Swapping side chains on a minibinder for a synthetase anticodon-binding domain

The target is an aminoacyl-tRNA synthetase class I anticodon-binding domain-containing protein from Candidatus Saccharibacteria.

Target sequence: MKVLALAQDRLKMFEDLRGFGYFFAEPEVNLELIDGNKQLKKLSDSERRELLETARHELTKLTGWTPESIQNCLNELLETTSQKPGILFSLIRIAVTWAPFSPQLNDTLALIGRERTLARLQSFLSIN

Starting minibinder: MSEEEEEALENFKEEGYDPEDYEEIARILKEFLKYLKSRLEYMSISDLERALEFLEIMRRQGGYVSEKELEELIKLAKEILKRRQ

Every structure and outcome here comes from computer prediction rather than from an experiment.

The first variant makes two swaps in the binder, I28R and E53Q. I28 rests against the target's F20, and E53 against its L111. Compared with the starting design, the pair is predicted to enhance affinity, and it becomes the baseline. R28 only grazes target F20 and P100, while Q53 stays on L111. A neutral amide may suit that leucine better than a charge does, but the contacts don't single out either swap.

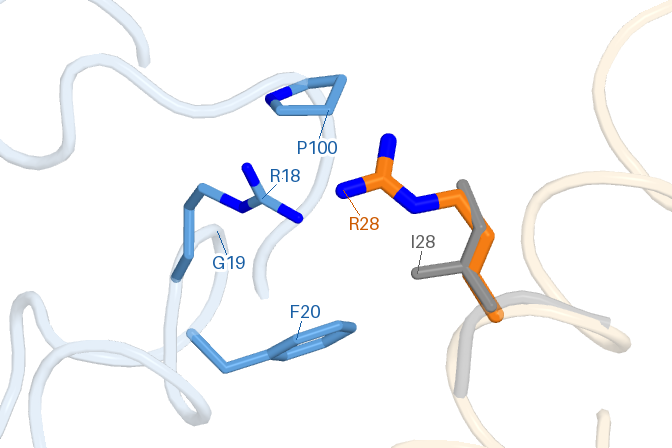
I28R near target F20 and P100, with the old side chain in gray, the new one in orange and target residues in blue. Dashes in these pictures mark polar contacts in a single prediction; the text goes by what most predictions agree on, which may be fewer bonds.

Next come E15D, D18N and R50Y. E15, in helix 1, forms a salt bridge with the target's R93 and a hydrogen bond to the backbone of its L105. D18 brushes target K38, and R50 lies on target F24 while bonding to the backbone of F23. These swaps make for a much worse predicted binder. D15 keeps the glutamate's contacts, N18 has no lasting partner, and Y50 trades the backbone bond for contact with target L111. Binder M43 and A51 both leave target F24, so the bulky tyrosine may be disturbing its neighbors.

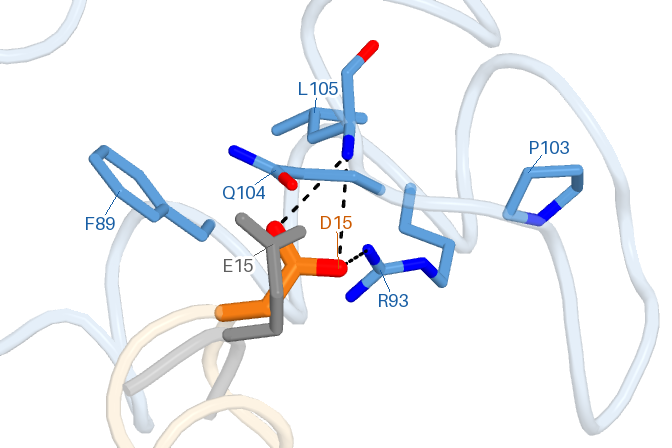
E15D beside target R93, Q104 and L105.

E15D returns with R28A and D47S. R28 is at the edge of the interface, while D47, in helix 3, pairs with the target's R10 and touches its F24. Against the baseline, this variant loses on predicted affinity. A28 makes no stable contact, and S47 gives up the salt bridge. D15 again keeps its partners, yet both variants carrying it fall behind, hinting that the shorter acid fits less comfortably.

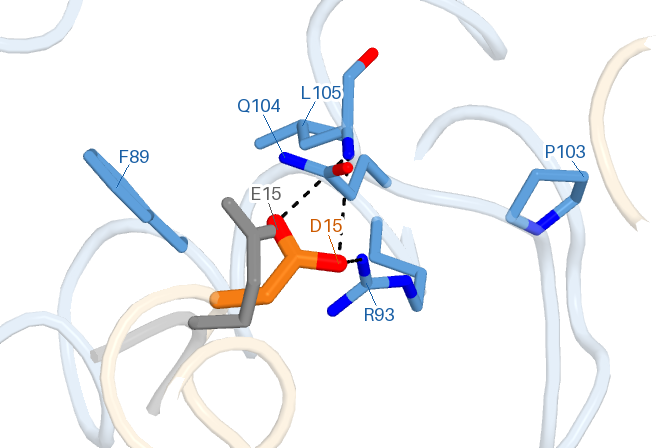
E15D with target F89, R93, Q104 and L105.

P19E changes a helix 2 residue with no regular target contact, and M43F changes a loop residue that leans on target F24. The predictions suggest they may render the binder far less potent. E19 stays out of the interface, while F43 leaves F24 for the target's M13 and F14. Binder D47 and F54 also lose contacts. The stiff ring may fit poorly where methionine could bend, or the binder may need the proline to hold its shape.

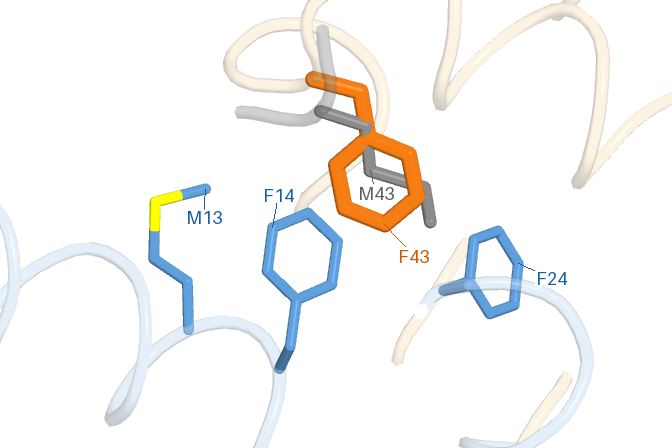
M43F among target M13, F14 and F24.

I25 sits in helix 2 against target F101, and S66 is in a loop clear of the target. Where I25F and S66P are made, computed affinity is roughly preserved, so the baseline stays. F25 reaches both target F20 and F101, and P66 remains uninvolved. Other binder residues gain contact with F101 as M58 and Y64 lose it, which looks like an even trade.

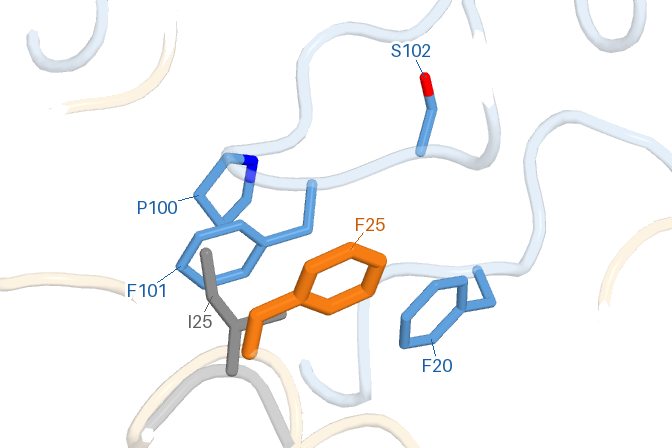
I25F near target F20 and F101.

D47N and Q61R alter opposite ends of helix 3. D47 pairs with target R10, and Q61 lies along target Q104, hydrogen bonding to its backbone. The combination is predicted to reduce affinity sharply. N47 keeps its contact with target F24 but not the salt bridge, and R61 hardly reaches Q104. Glutamine's amide can both donate and accept hydrogen bonds, and arginine may be a poor substitute here, though this variant can't separate the two losses.

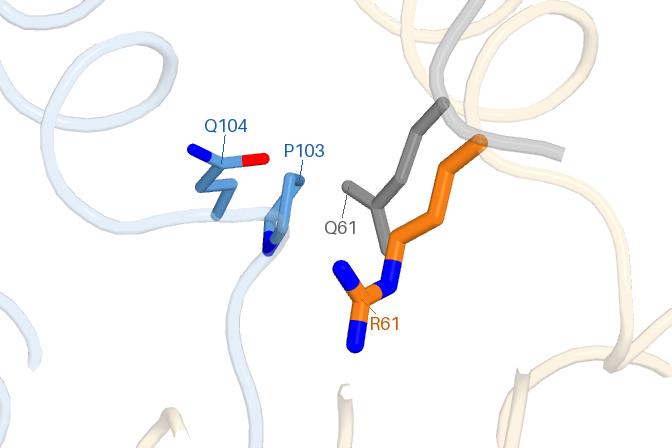
Q61R next to target P103 and Q104.

R28Q changes the arginine that skims target F20, and F54W enlarges a helix 3 ring set against target F23 and P103. They make for an essentially unchanged binder in the prediction and are not kept. Q28 settles on F20, while W54 keeps the old partners, reaches target L111 and hydrogen bonds to target Y22. There seems to be room for a larger aromatic, without any clear reward.

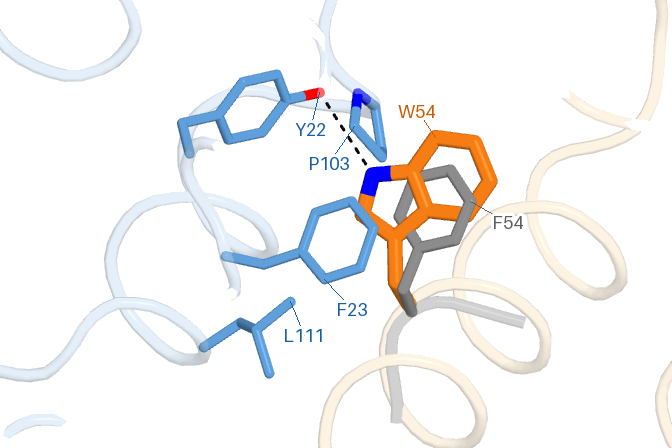
F54W among target Y22, F23, P103 and L111.

E15N takes the charge off the partner of target R93, and F32W enlarges a helix 2 residue that covers target L17 and F20. This variant loses heavily to the baseline on predicted affinity. N15 retains the hydrogen bonds but cannot form the salt bridge. W32 moves off L17 toward target G19, and binder D47 loses its pairing with target R10. Both the missing charge and the displaced ring are plausible causes.

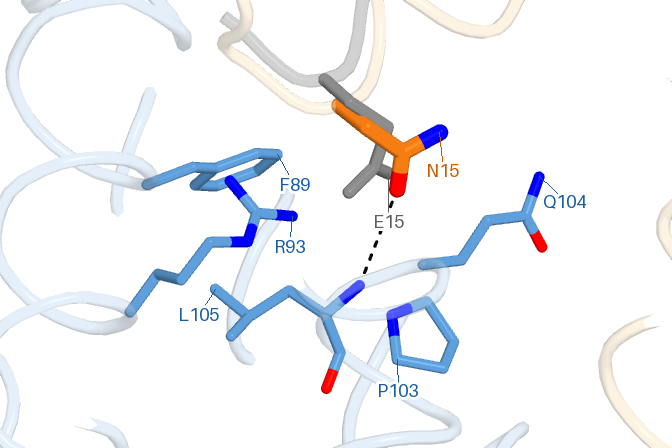
E15N beside target R93, Q104 and L105.

F32Q, R50M and F54W all change residues that meet the target's phenylalanines: F32 at F20, R50 at F24 and F54 at F23. By the predictions, they may leave the binder less potent. Q32 bonds to the backbone of target R18 but lets go of L17. M50 lies against target F23, F24 and L111, and W54 against F20, F23 and P103. Since tryptophan was tolerated earlier and methionine suits greasy surroundings, the polar residue at 32 is the likeliest cost.

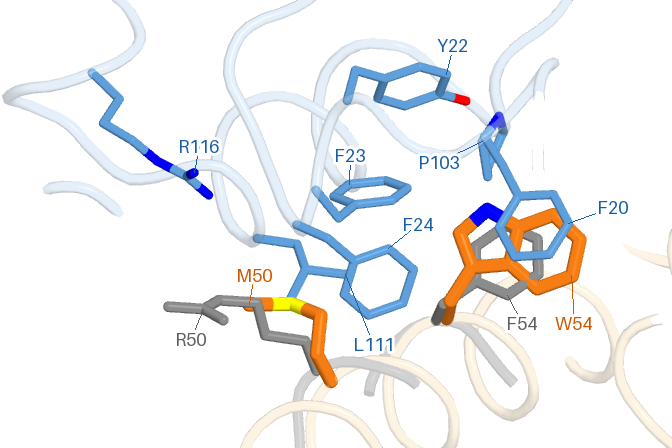
R50M and F54W with target F20, F23, F24, P103 and L111.

E15F puts a ring in place of the glutamate that pairs with target R93, and A51V adds bulk to a residue facing target F24. With these swaps, modelled affinity falls a long way. F15 touches target F89 and Q104, but the salt bridge and hydrogen bonds are gone, and nonpolar contact probably cannot replace them. V51 stays on F24 while binder M43 and D47 lose it, suggesting crowding.

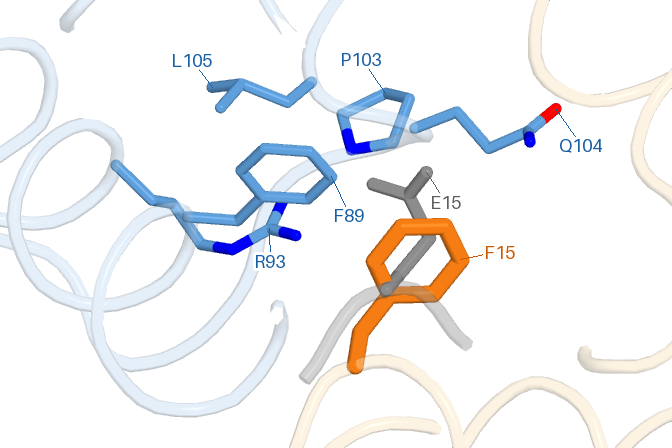
E15F near target F89, R93 and Q104.

D47N is tried again, now with R50I and K75E. D47 pairs with target R10, R50 lies on target F24 close to the like-charged R116, and K75 is in helix 4, away from the interface. The trio is predicted to enhance affinity, and all three swaps join the baseline. I50 nestles against target F23 and F24, N47 stays on F24, and E75 makes no steady contact. Relieving charge repulsion with a compact hydrophobic residue is a plausible benefit, although the variants with larger tyrosine or methionine there did not improve. The salt bridge to R10 appears dispensable, which casts suspicion on Q61R in the earlier D47N variant.

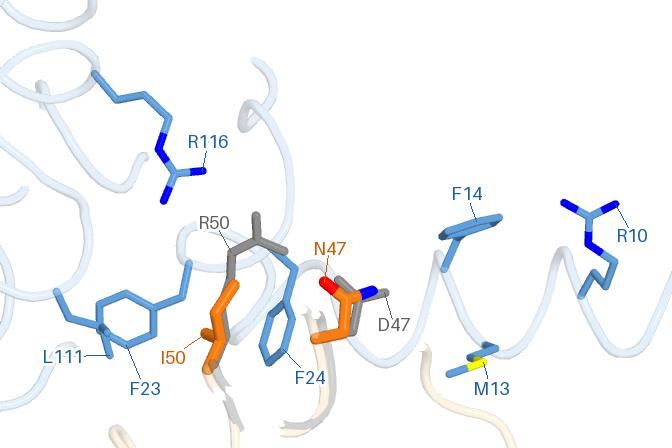
R50I and D47N with target R10, F23, F24 and R116.

Y17R and F54S each remove an aromatic ring. Y17, in the first loop, lies against target R93 and F101 and hydrogen bonds to R93 and the backbone of S102, while F54 meets target F23 and P103. The swaps make for a far worse predicted binder. No reliable bound arrangement emerges, so new contacts can't be read. Arginine would bring a positive charge near R93 and serine would leave a hydrophobic gap, and either could be enough.

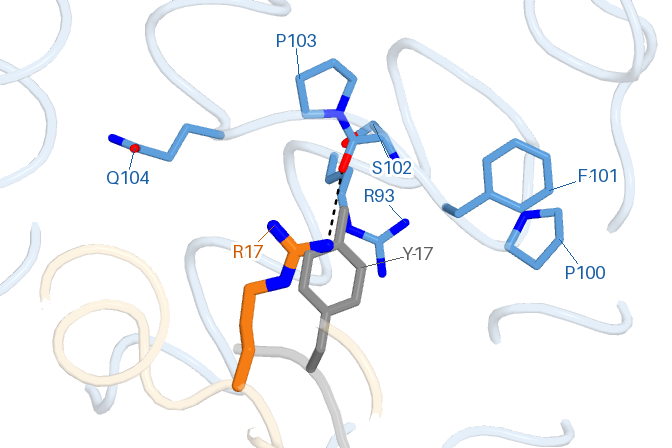
Y17R with target R93, F101 and S102.

The next variant combines D18P, Y35Q and M43P. D18 just reaches target K38, Y35 in helix 2 spans target M13, D16 and L17, and M43 leans on target F24. It loses to the baseline by a wide margin on predicted affinity. The binder shifts position, neither proline holds a target contact, and Q35 only brushes D16. Lost packing probably contributes, as may the constraints that prolines place on two loops.

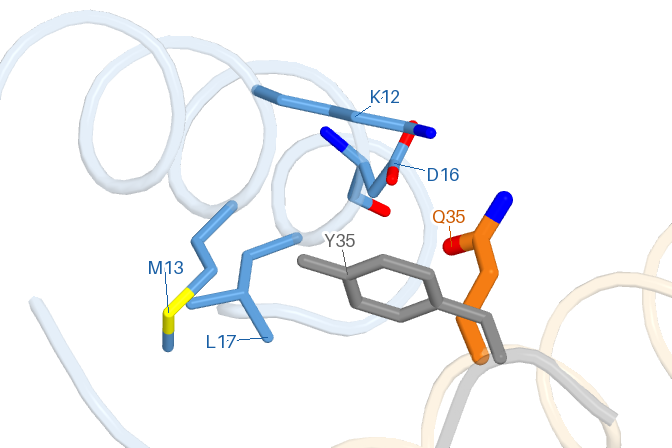
Y35Q beside target M13, D16 and L17.

G16N adds a side chain to a loop glycine whose backbone bonds to target S90, and N47I changes a residue beside target F24. Together they may render the binder much less potent, according to the predictions. I47 keeps its contact, but N16 touches target G86 and the S90 bond disappears. Neighboring E15 also loses hydrogen bonds to target R93 and L105. This turn may depend on glycine's small size and backbone freedom.

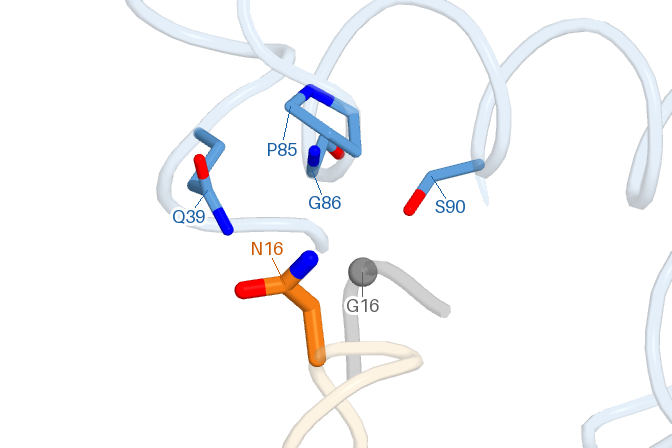
G16N near target P85, G86 and S90.

E15K and F54R place positive charges at the partner of target R93 and at the ring against target F23 and P103. Where they are made, predicted affinity drops steeply. The binder has no dependable placement on the target, so the explanation rests on chemistry: lysine would repel R93, and arginine would push a charge into a nonpolar patch.

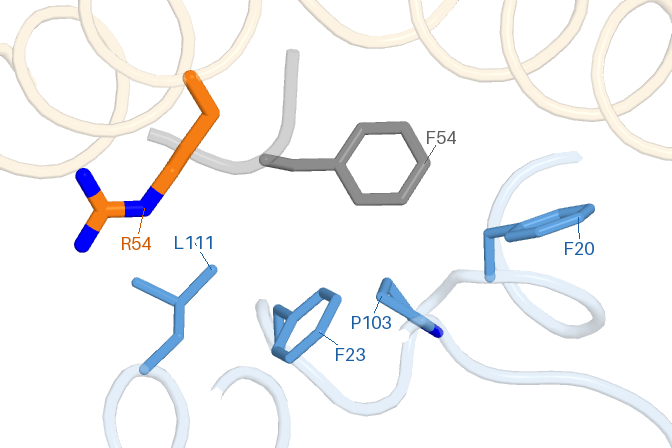
F54R laid onto the baseline's pose, with target F20, F23, P103 and L111.

E14Y changes a helix 1 residue that lightly touches target P85 and F89, and Y35F removes the hydroxyl from the ring over target M13, D16 and L17. The pair is predicted to preserve affinity, more or less, and the baseline stands. Y14 makes fuller contact with P85 and F89, while F35 keeps D16 and L17 but loses M13. The ring at 35 seems to matter more than its hydroxyl, though a gain and a loss could be cancelling.

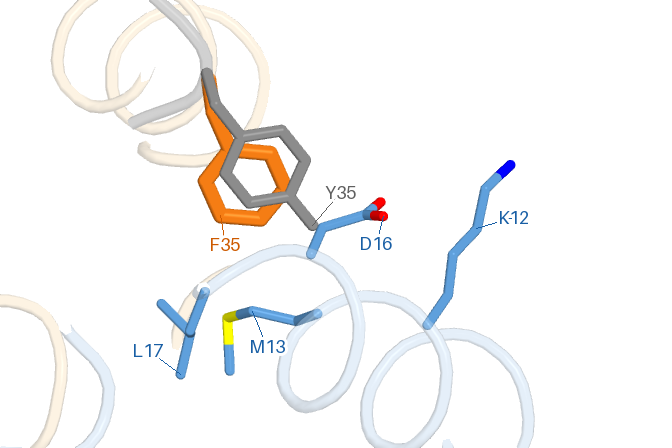
Y35F with target M13, D16 and L17.

A51F and Q53F add rings to helix 3, where A51 faces target F24 and Q53 touches target L111. They make for a much worse binder in the model. Neither ring finds a new partner, and binder M43 loses F24, as it did in the A51V variant. That repetition suggests position 51 has little spare room.

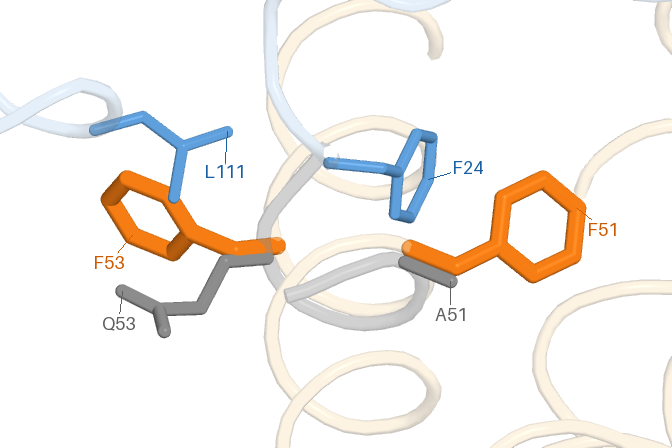
Q53F and A51F beside target L111 and F24.

Y35V shrinks the ring over target M13, D16 and L17, and I57E puts an acid in place of a helix 3 residue that meets target P103, D107 and L111. Against the baseline, this variant loses badly on predicted affinity. The binder sits differently, with V35 touching target R18 and E57 keeping only L111. Valine probably cannot cover the tyrosine's surface, and glutamate may be repelled by D107.

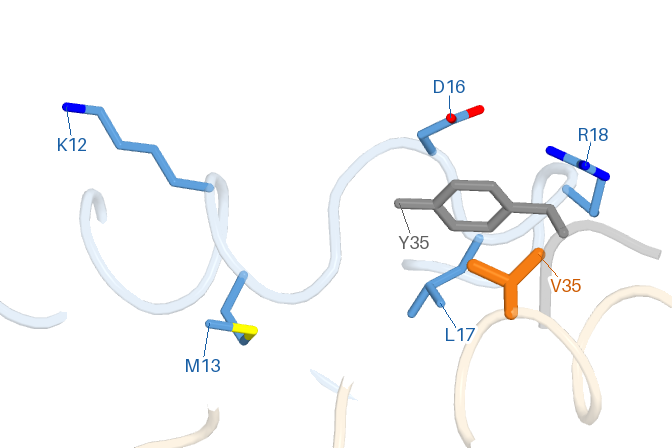
Y35V among target M13, D16, L17 and R18.

The best design overall carries I28R, E53Q, D47N, R50I and K75E. It is predicted to bind far better than the start, with a confidently modelled interface.

Final sequence: MSEEEEEALENFKEEGYDPEDYEEIARRLKEFLKYLKSRLEYMSISNLEIALQFLEIMRRQGGYVSEKELEELIELAKEILKRRQ

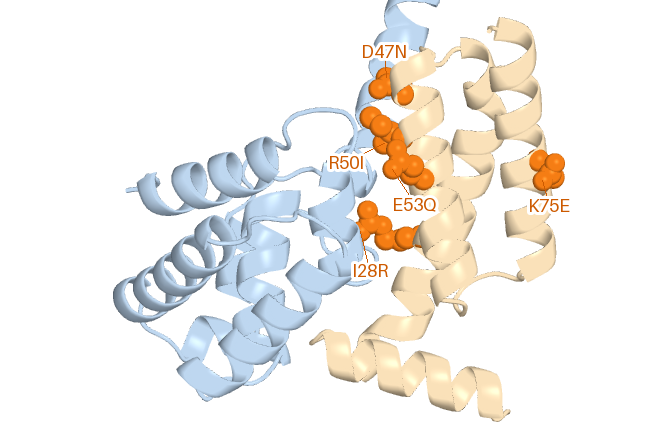
The whole final complex, with the target in pale blue, the binder in pale orange and side chains that differ from the start as orange spheres.

Because the swaps came in groups, the lessons for individual positions are inferences. The predictions favor a precise polar anchor around the target's R93, supplied by glutamate at binder position 15, glycine at 16 and tyrosine at 17. They also favor keeping binder Q61 at the backbone of target Q104. Binder R39 and R60 form salt bridges to target D9 and D107 in the best design, though neither was varied.

Elsewhere, the predictions favor well-fitted hydrophobic side chains. On the binder, that means phenylalanine at 32 over target L17 and F20, an aromatic at 35 and another at 54, and isoleucine at 57. Around target F23 and F24, they favor flexible M43, compact I50 and tiny A51, and position 47 need not be charged. What they discourage is extra bulk around target F24, positive charge near its R93, an acid beside its D107, and small or polar replacements for the binder's interface rings.